The target is an HTH LytTR-type domain-containing protein from Eubacteriales.

Target sequence: MTQTSISRRKNTVFFRKDGRIILLDIHDIIYIEHHSRTIFLHTVRGVFLIPYMTLCAIHERLGNDFLCQCHKSYLVNPIYVEQFIRSRNVIILKNYFGNVSVGRHYRKSFLENMHYN

Starting nanobody, numbered sequentially along the chain: QVQLAETGGGLVQPGGARTLSCAASESIEDMFAMGWYRQAPGKPRELVAEIFSSGYKRYGDSLKGRFTISRDNAANTVNLQMNNLAPEDTALYYCNAFVAVDGKFYFYWGQGTQVTVSS

The predicted pose of the binder on its target:
């Protein structure tokens, strides 16, 4: 049986798989994607998979101090947001890390949590 | 409300060095991250360096090794040491601060300081 778990202490994320532990810094996490009952943790060090975890569960485990939900299937780290394209409901990520969709039901709350000066 | 003031820009010869300083109106110990971005005319703004409250640092891909970011808590500044400057480093350099409070995310920018490397 594959055992996969994730936890956080301060700014360190502990990703555990089959007795191995990988230490990640929360600042390395770019965005989190959920599909096919699997969490895809997109980081500057690669993608880490956590099967059978919901978006709500990983958000609770990692905390809301650096992740903002922008879609039913996405959490984004706001420090990686380069641009939001209103006509397409798409976030462009910094450093060519790709794009993340913004769900229509999440658009207002996402924008209200982002305070640019 | 956080106000940021950059200093240290100016004209420099190729191969030269320069230190930029960003003074903050609030304690830098309360900020999740502070950093430096730069923008040359006609180009998008790009990351130069960031330093997080944890002490974690990151740098733009092509800048690693020549630039060093640091905090000075006594002076309440974040500093960027730039070495071996080249004409392609010519840009307006902006200080930035990131504060996260109660699930809300605040981004503050300075007015920028110009660094010009003569060709």

All the structures and binding outcomes here come from computational prediction, and none has been measured in an experiment.

The first mutant is F105->N, in the binder's CDR3. The starting design, our incumbent, has no reliable pose on the target, so we cannot say what F105 touches. The predicted effect of the replacement on binding is detrimental. The mutant has no dependable pose either, which leaves no contacts to explain the loss.

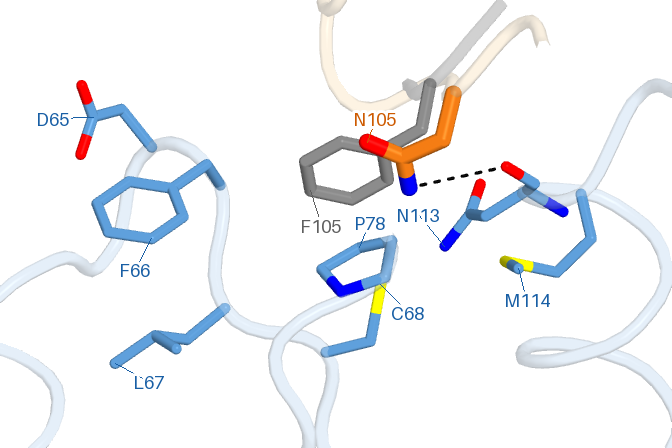
F105->N near the target's F66, P78 and M114, with the old side chain in gray, the new one in orange and target residues in blue. Each close-up shows one of several predicted models, with close polar atoms joined by dashes; some don't hold up in repeat predictions, and the text doesn't count them.

Next is Y56->F, which takes the hydroxyl off a CDR2 tyrosine whose partners are likewise unknown. The modelled strength of binding persists at about the same level. The placement remains uncertain, the hydroxyl seems to matter little, and we keep the starting design.

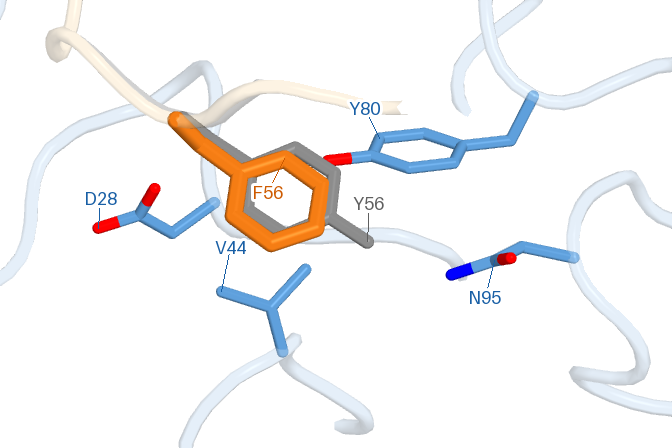
Y56->F near the target's D28, V44 and Y80, with the old binder laid onto the new pose.

Back in CDR3, F105->S exchanges the unplaced phenyl ring for a small polar group. This leaves predicted binding essentially unchanged. The complex is still poorly defined, and the replacement is not kept.

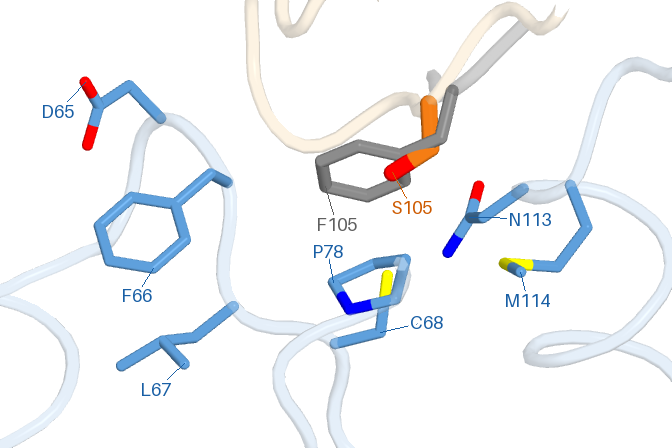
F105->S with the target's D65, F66, P78 and M114.

With F105->M, the same ring gives way to a flexible hydrophobic chain. Binding to the target drops, per model. No credible pose emerges, but hydrophobic character alone apparently does not substitute for phenylalanine here.

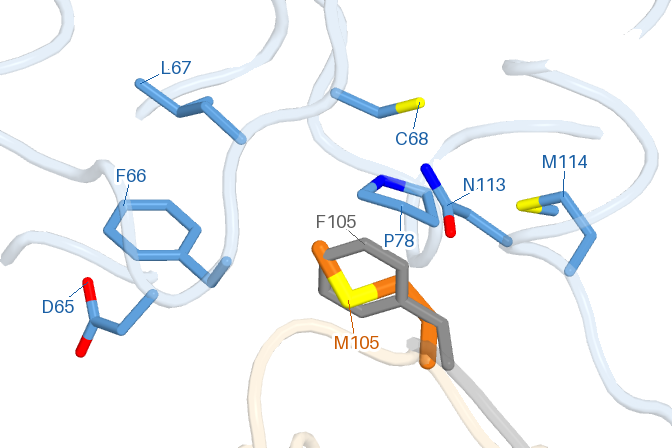
F105->M with the target's F66, C68, P78 and M114.

F105->K puts a long, positively charged side chain at that position. What it does is reduce predicted binding. Without a trustworthy pose on either side of the comparison, I would not pin that on the charge.

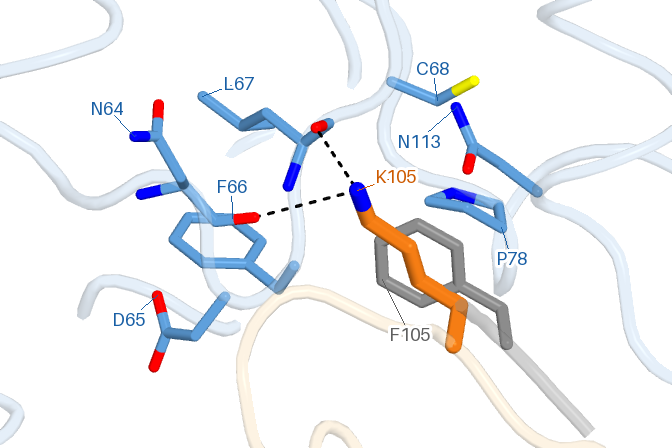
F105->K with the target's N64, D65, F66 and P78.

F105->V offers a short, branched hydrophobe in place of the ring. Once it is introduced, the modelled interaction weakens. The docking is again unresolved, and nothing structural tells us why serine is tolerated when asparagine, methionine, lysine and valine are not.

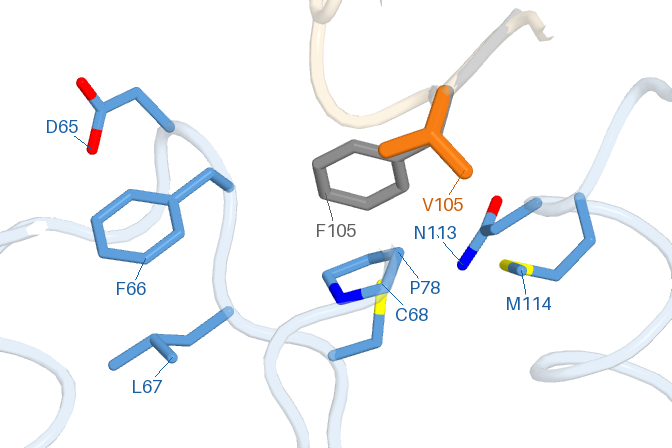
F105->V with the target's F66, L67, P78 and M114.

Y56->Q swaps the CDR2 tyrosine, still without assignable contacts, for a flexible amide. The effect on predicted binding is strongly favorable. We now have a pose we can read, in which Q56 hydrogen bonds to the target's D28. An amide is a good donor to a carboxylate, and glutamine may reach this one in a way that neither the rigid tyrosine nor phenylalanine can. This mutant becomes the incumbent.

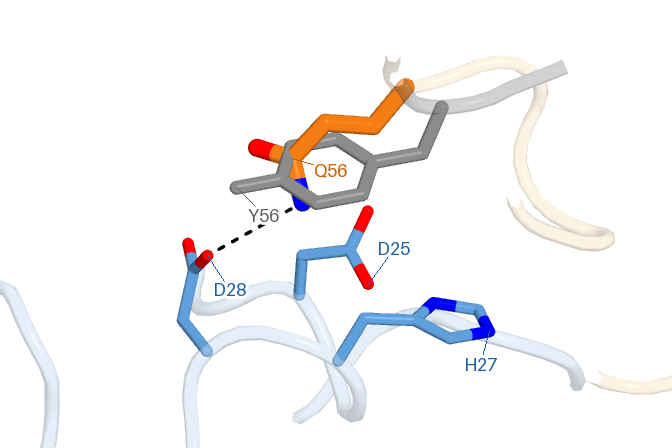
Y56->Q with the target's D25, H27 and D28.

A33->L enlarges a CDR1 residue that has no consistent contact with the target. For this variant, the computed strength of binding shrinks. The leucine does reach the target's I79, but the hydrogen bonds from the binder's F32 backbone and S53 to the target's H27 both disappear. The extra bulk probably displaces its neighbors, costing more than the new hydrophobic contact repays, so alanine stays.

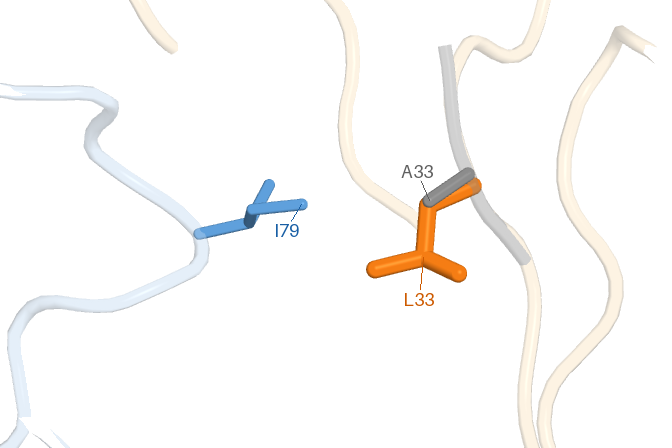
A33->L with the target's I79.

S53->G removes a CDR2 side chain from a residue that hydrogen bonds to the target's N11 and H27. It weakens predicted binding. Glycine only grazes those residues. The missing hydroxyl is the simplest explanation, although a more flexible loop could contribute, and the serine is retained.

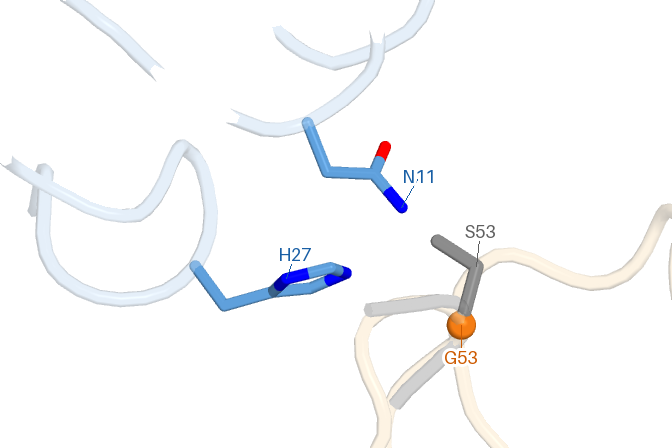
S53->G with the target's N11 and H27.

Its neighbor is changed in S54->L. This serine rests against the target's N11 and hydrogen bonds to D25. Binding falls steeply, per model, and the mutant no longer has a well-defined pose. Leucine cannot donate a hydrogen bond to the aspartate from its side chain and is probably too large for this polar spot. The Q56 design remains the incumbent.

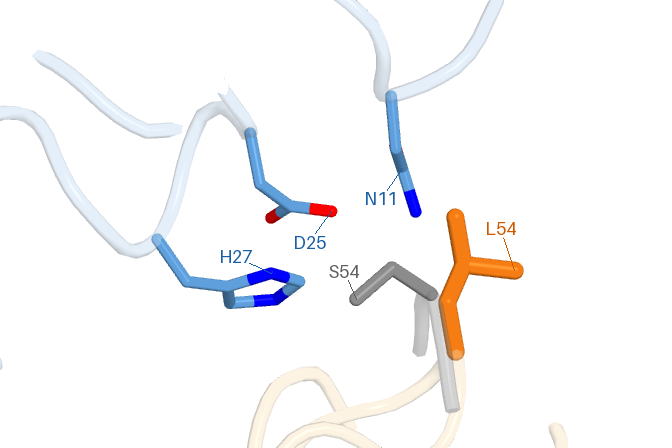
S54->L with the target's N11, D25 and H27.

Y106->Q replaces a CDR3 tyrosine that lies against the target's H115. What this does is sharply reduce predicted binding. Glutamine still touches H115, and new hydrogen bonds even appear, from the binder's Y37 to the target's K94 and from the binder's F107 backbone to the target's N117. The contacts therefore do not account for the loss. An aromatic face may suit the histidine better, or may help shape CDR3; either way we keep the tyrosine.

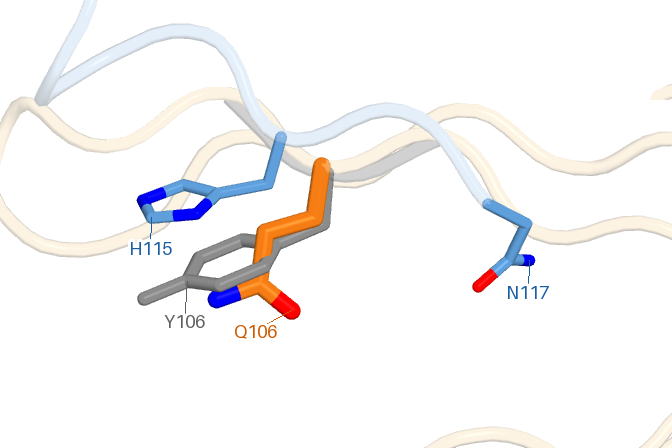
Y106->Q with the target's H115 and N117.

F98->M changes a CDR3 residue whose ring sits on the target's P78 and I79. With it in place, the modelled interaction strengthens. Methionine keeps I79 and lets go of P78. Elsewhere, the binder's Q56 adds a hydrogen bond to the target's D25, and its F105 trades contact with the target's N113 for D65. I suspect the slimmer, more pliable chain lets the surrounding loops settle better while still covering the isoleucine. The incumbent now carries Y56->Q + F98->M.

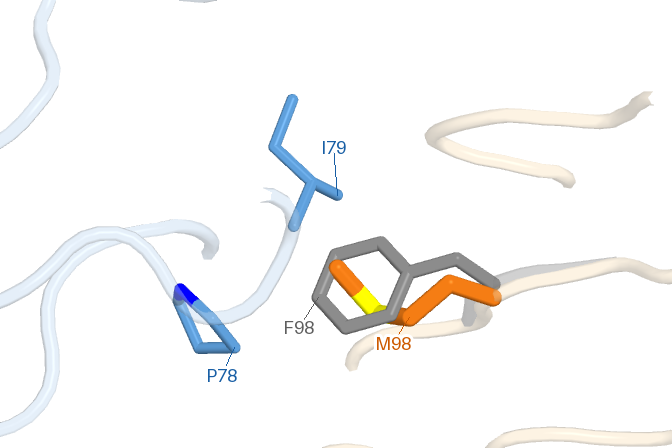
F98->M with the target's P78 and I79.

F32->I acts on a well-connected CDR1 residue: the ring is in contact with the target's I26, H27, F66 and I79, and the backbone hydrogen bonds to H27. The predicted effect is severely detrimental. Isoleucine merely brushes H27 and D65, and the binder loses its S53 bond to H27 and its Q56 bond to D25. The binder's E50 gains a salt bridge to the target's K94, while its M98 and K104 pick up the target's P78 and H115, respectively. This looks like a binder shifting because a short, branched side chain cannot fill the ring's place, and the replacement is discarded.

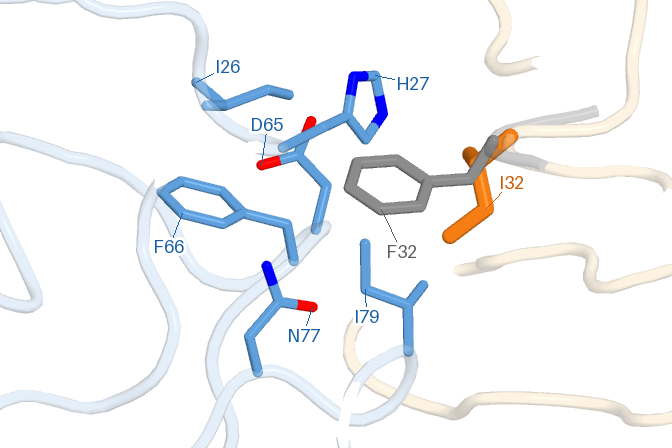
F32->I with the target's I26, H27, D65, F66 and I79.

F52->L concerns the CDR2 phenylalanine that spans the target's H27 and I79. The computed strength of binding shrinks markedly. Leucine holds H27 but not I79, and the binder's Q56 loses its bonds to both D25 and D28 on the target. New packing by the binder's R58 on H27 and M98 on P78 does not compensate. The ring's breadth probably seats CDR2 so that its polar groups meet the aspartates, and F52 stays.

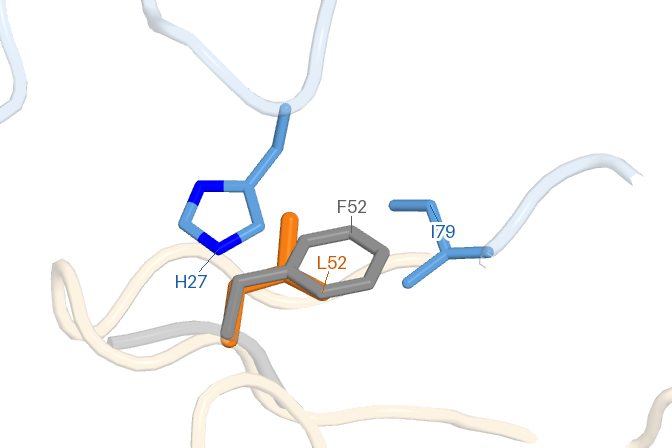
F52->L with the target's H27 and I79.

S54->Y keeps a hydroxyl but mounts it on a large ring, where serine touches the target's N11 and bonds to D25. It greatly weakens predicted binding. Tyrosine still contacts N11, but the bond to D25 is gone, and the salt bridge between the binder's E50 and the target's K94 reappears. Taken with the leucine result, this suggests the site needs a hydrogen bond donor close to the backbone. The incumbent is unchanged.

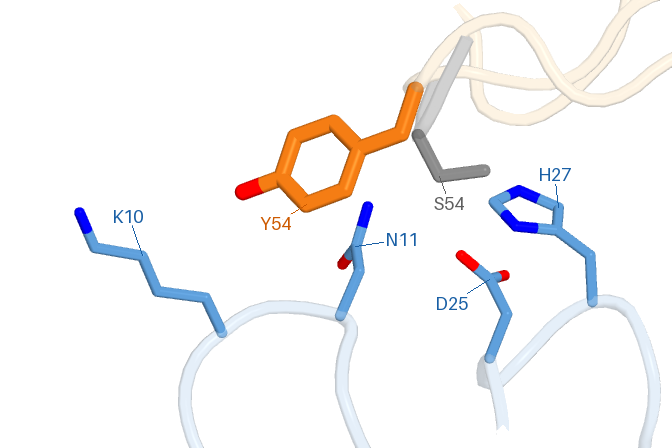
S54->Y with the target's K10, N11, D25 and H27.

F32->L tries a different aliphatic shape for the ring that meets the target's I26, H27, F66 and I79. Binding drops heavily, per model. Leucine retains only I79. As with isoleucine, the binder's S53 releases H27 and its Q56 releases D25, while its E50 pairs with K94 and its M98 reaches P78. Such similar responses suggest that the size and flatness of the ring matter more than where a substitute branches, so we keep phenylalanine.

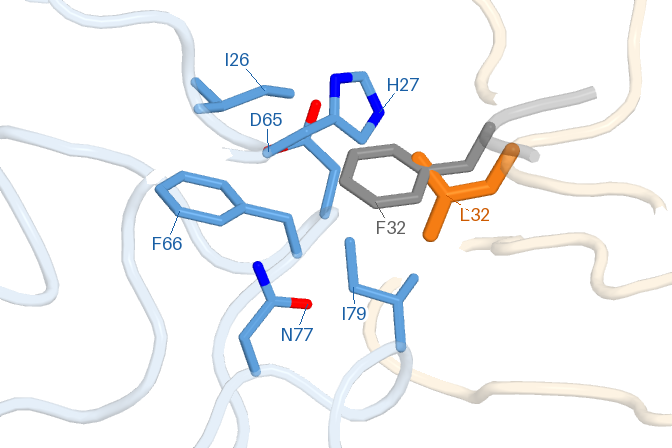
F32->L with the target's I26, H27, F66 and I79.

S54->L now returns with M98 present, again replacing the serine that engages the target's N11 and D25. What it does is cut predicted binding substantially. This time a pose survives, with leucine against N11 and no bond from it to D25. The binder's S53 also loses its bond to the target's H27, and Q56 its bond to D28. Bulk at this position seems to disturb the whole polar edge of CDR2, and the mutant is set aside.

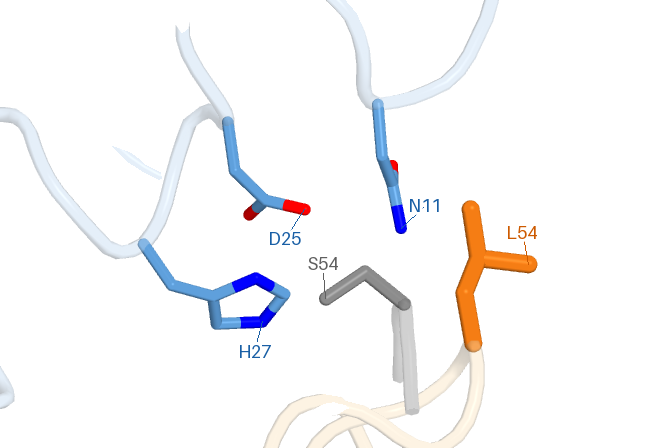
S54->L with the target's N11, D25 and H27.

F105->W revisits CDR3 with a pose to work from. In the incumbent, F105 nestles among the target's D65, F66, L67, C68, P78 and M114, and its backbone pairs with those of N113 and H115. Once tryptophan is introduced, the modelled interaction strengthens. W105 preserves that pairing, adds a further backbone bond to H115, lies against F66, P78, I79 and M114, and hydrogen bonds to the backbone of F66.

Nearby, the binder's A100 moves from the target's D65 to F66, and its G103 makes a backbone bond with D65, though its S53 gives up N11 and its F107 gives up P78. The indole likely suits this site because it combines a broad hydrophobic face with an NH for the backbone carbonyl. The smaller replacements lacked that combination, although they were tested before there was a reliable pose. W105 joins the incumbent.

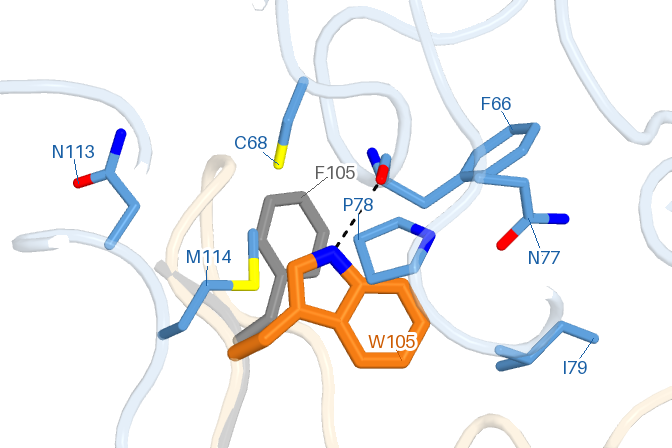
F105->W with the target's F66, P78, I79, N113 and M114.

F32->L is then tested alongside W105, with the original ring still contacting the target's I26, H27, F66 and I79. The effect on predicted binding is strongly detrimental. Leucine touches H27 and I79 but misses I26 and F66, and CDR2 loosens: S53 loses its bond to the target's H27, S54 its packing on N11, and Q56 its bond to D25. The binder's Y37 and E50 engage the target's K94 and its R58 packs against Y80, without rescuing the design. The improved CDR3 apparently cannot stand in for the CDR1 ring, and the incumbent holds.

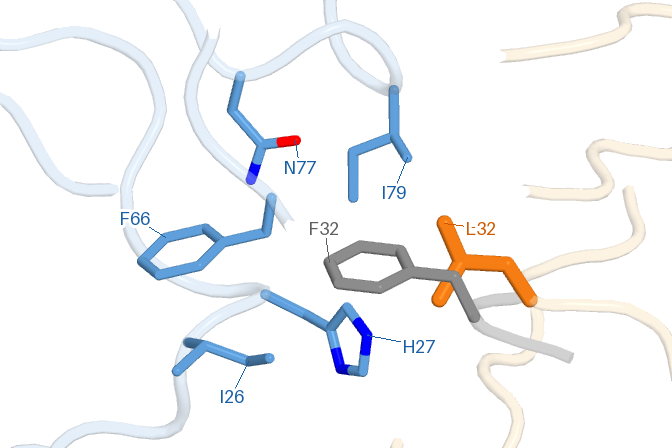
F32->L with the target's I26, H27, F66, N77 and I79.

The best design of the run is thus Y56->Q + F98->M + F105->W. It is predicted to bind far better than the start, and its modelled interface is well defined.

Its sequence: QVQLAETGGGLVQPGGARTLSCAASESIEDMFAMGWYRQAPGKPRELVAEIFSSGQKRYGDSLKGRFTISRDNAANTVNLQMNNLAPEDTALYYCNAMVAVDGKWYFYWGQGTQVTVSS

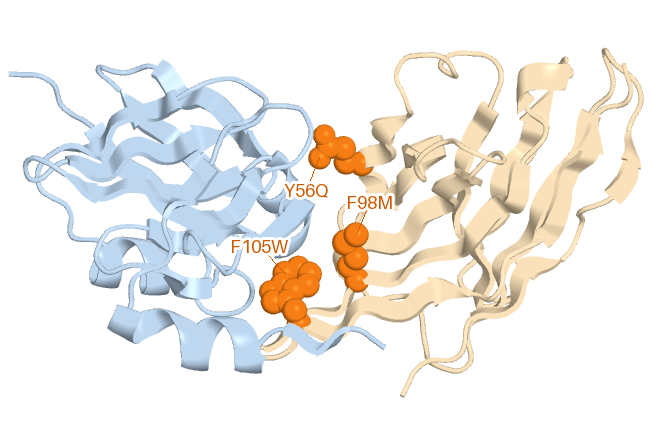
The whole final complex, with the target in pale blue, the binder in pale orange and the side chains that differ from the start as orange spheres.

What the predictions favor against this target is aromatic cover for the largely hydrophobic surface around its I26, F66, P78, I79 and M114, and for the adjoining H27. On the binder, that means phenylalanine at 32 and 52 and tryptophan at 105, with flexible methionine preferred to phenylalanine at 98. CDR3 also runs along the target's N113 to N117, held by backbone hydrogen bonds from W105 and F107, with the rings of Y106, F107 and Y108 packed alongside. Of these last positions only 106 is varied, and it prefers tyrosine to glutamine.

The polar patch formed by the target's D25, H27 and D28 favors well-placed hydrogen bond donors in CDR2: small serines at 53 and 54, and glutamine at 56, the replacement with the largest predicted gain. The binder's R58 adds a salt bridge to D28 and bonds to Y80 and the H27 backbone, though its contribution is untested.

The predictions argue against bulk at binder positions 33 and 54, glycine at 53, and aliphatic substitutes for the rings at 32 and 52. New contacts are not enough in themselves: those to the target's K94 appear only in mutants predicted to bind much worse, usually at the expense of the bonds around D25 and H27.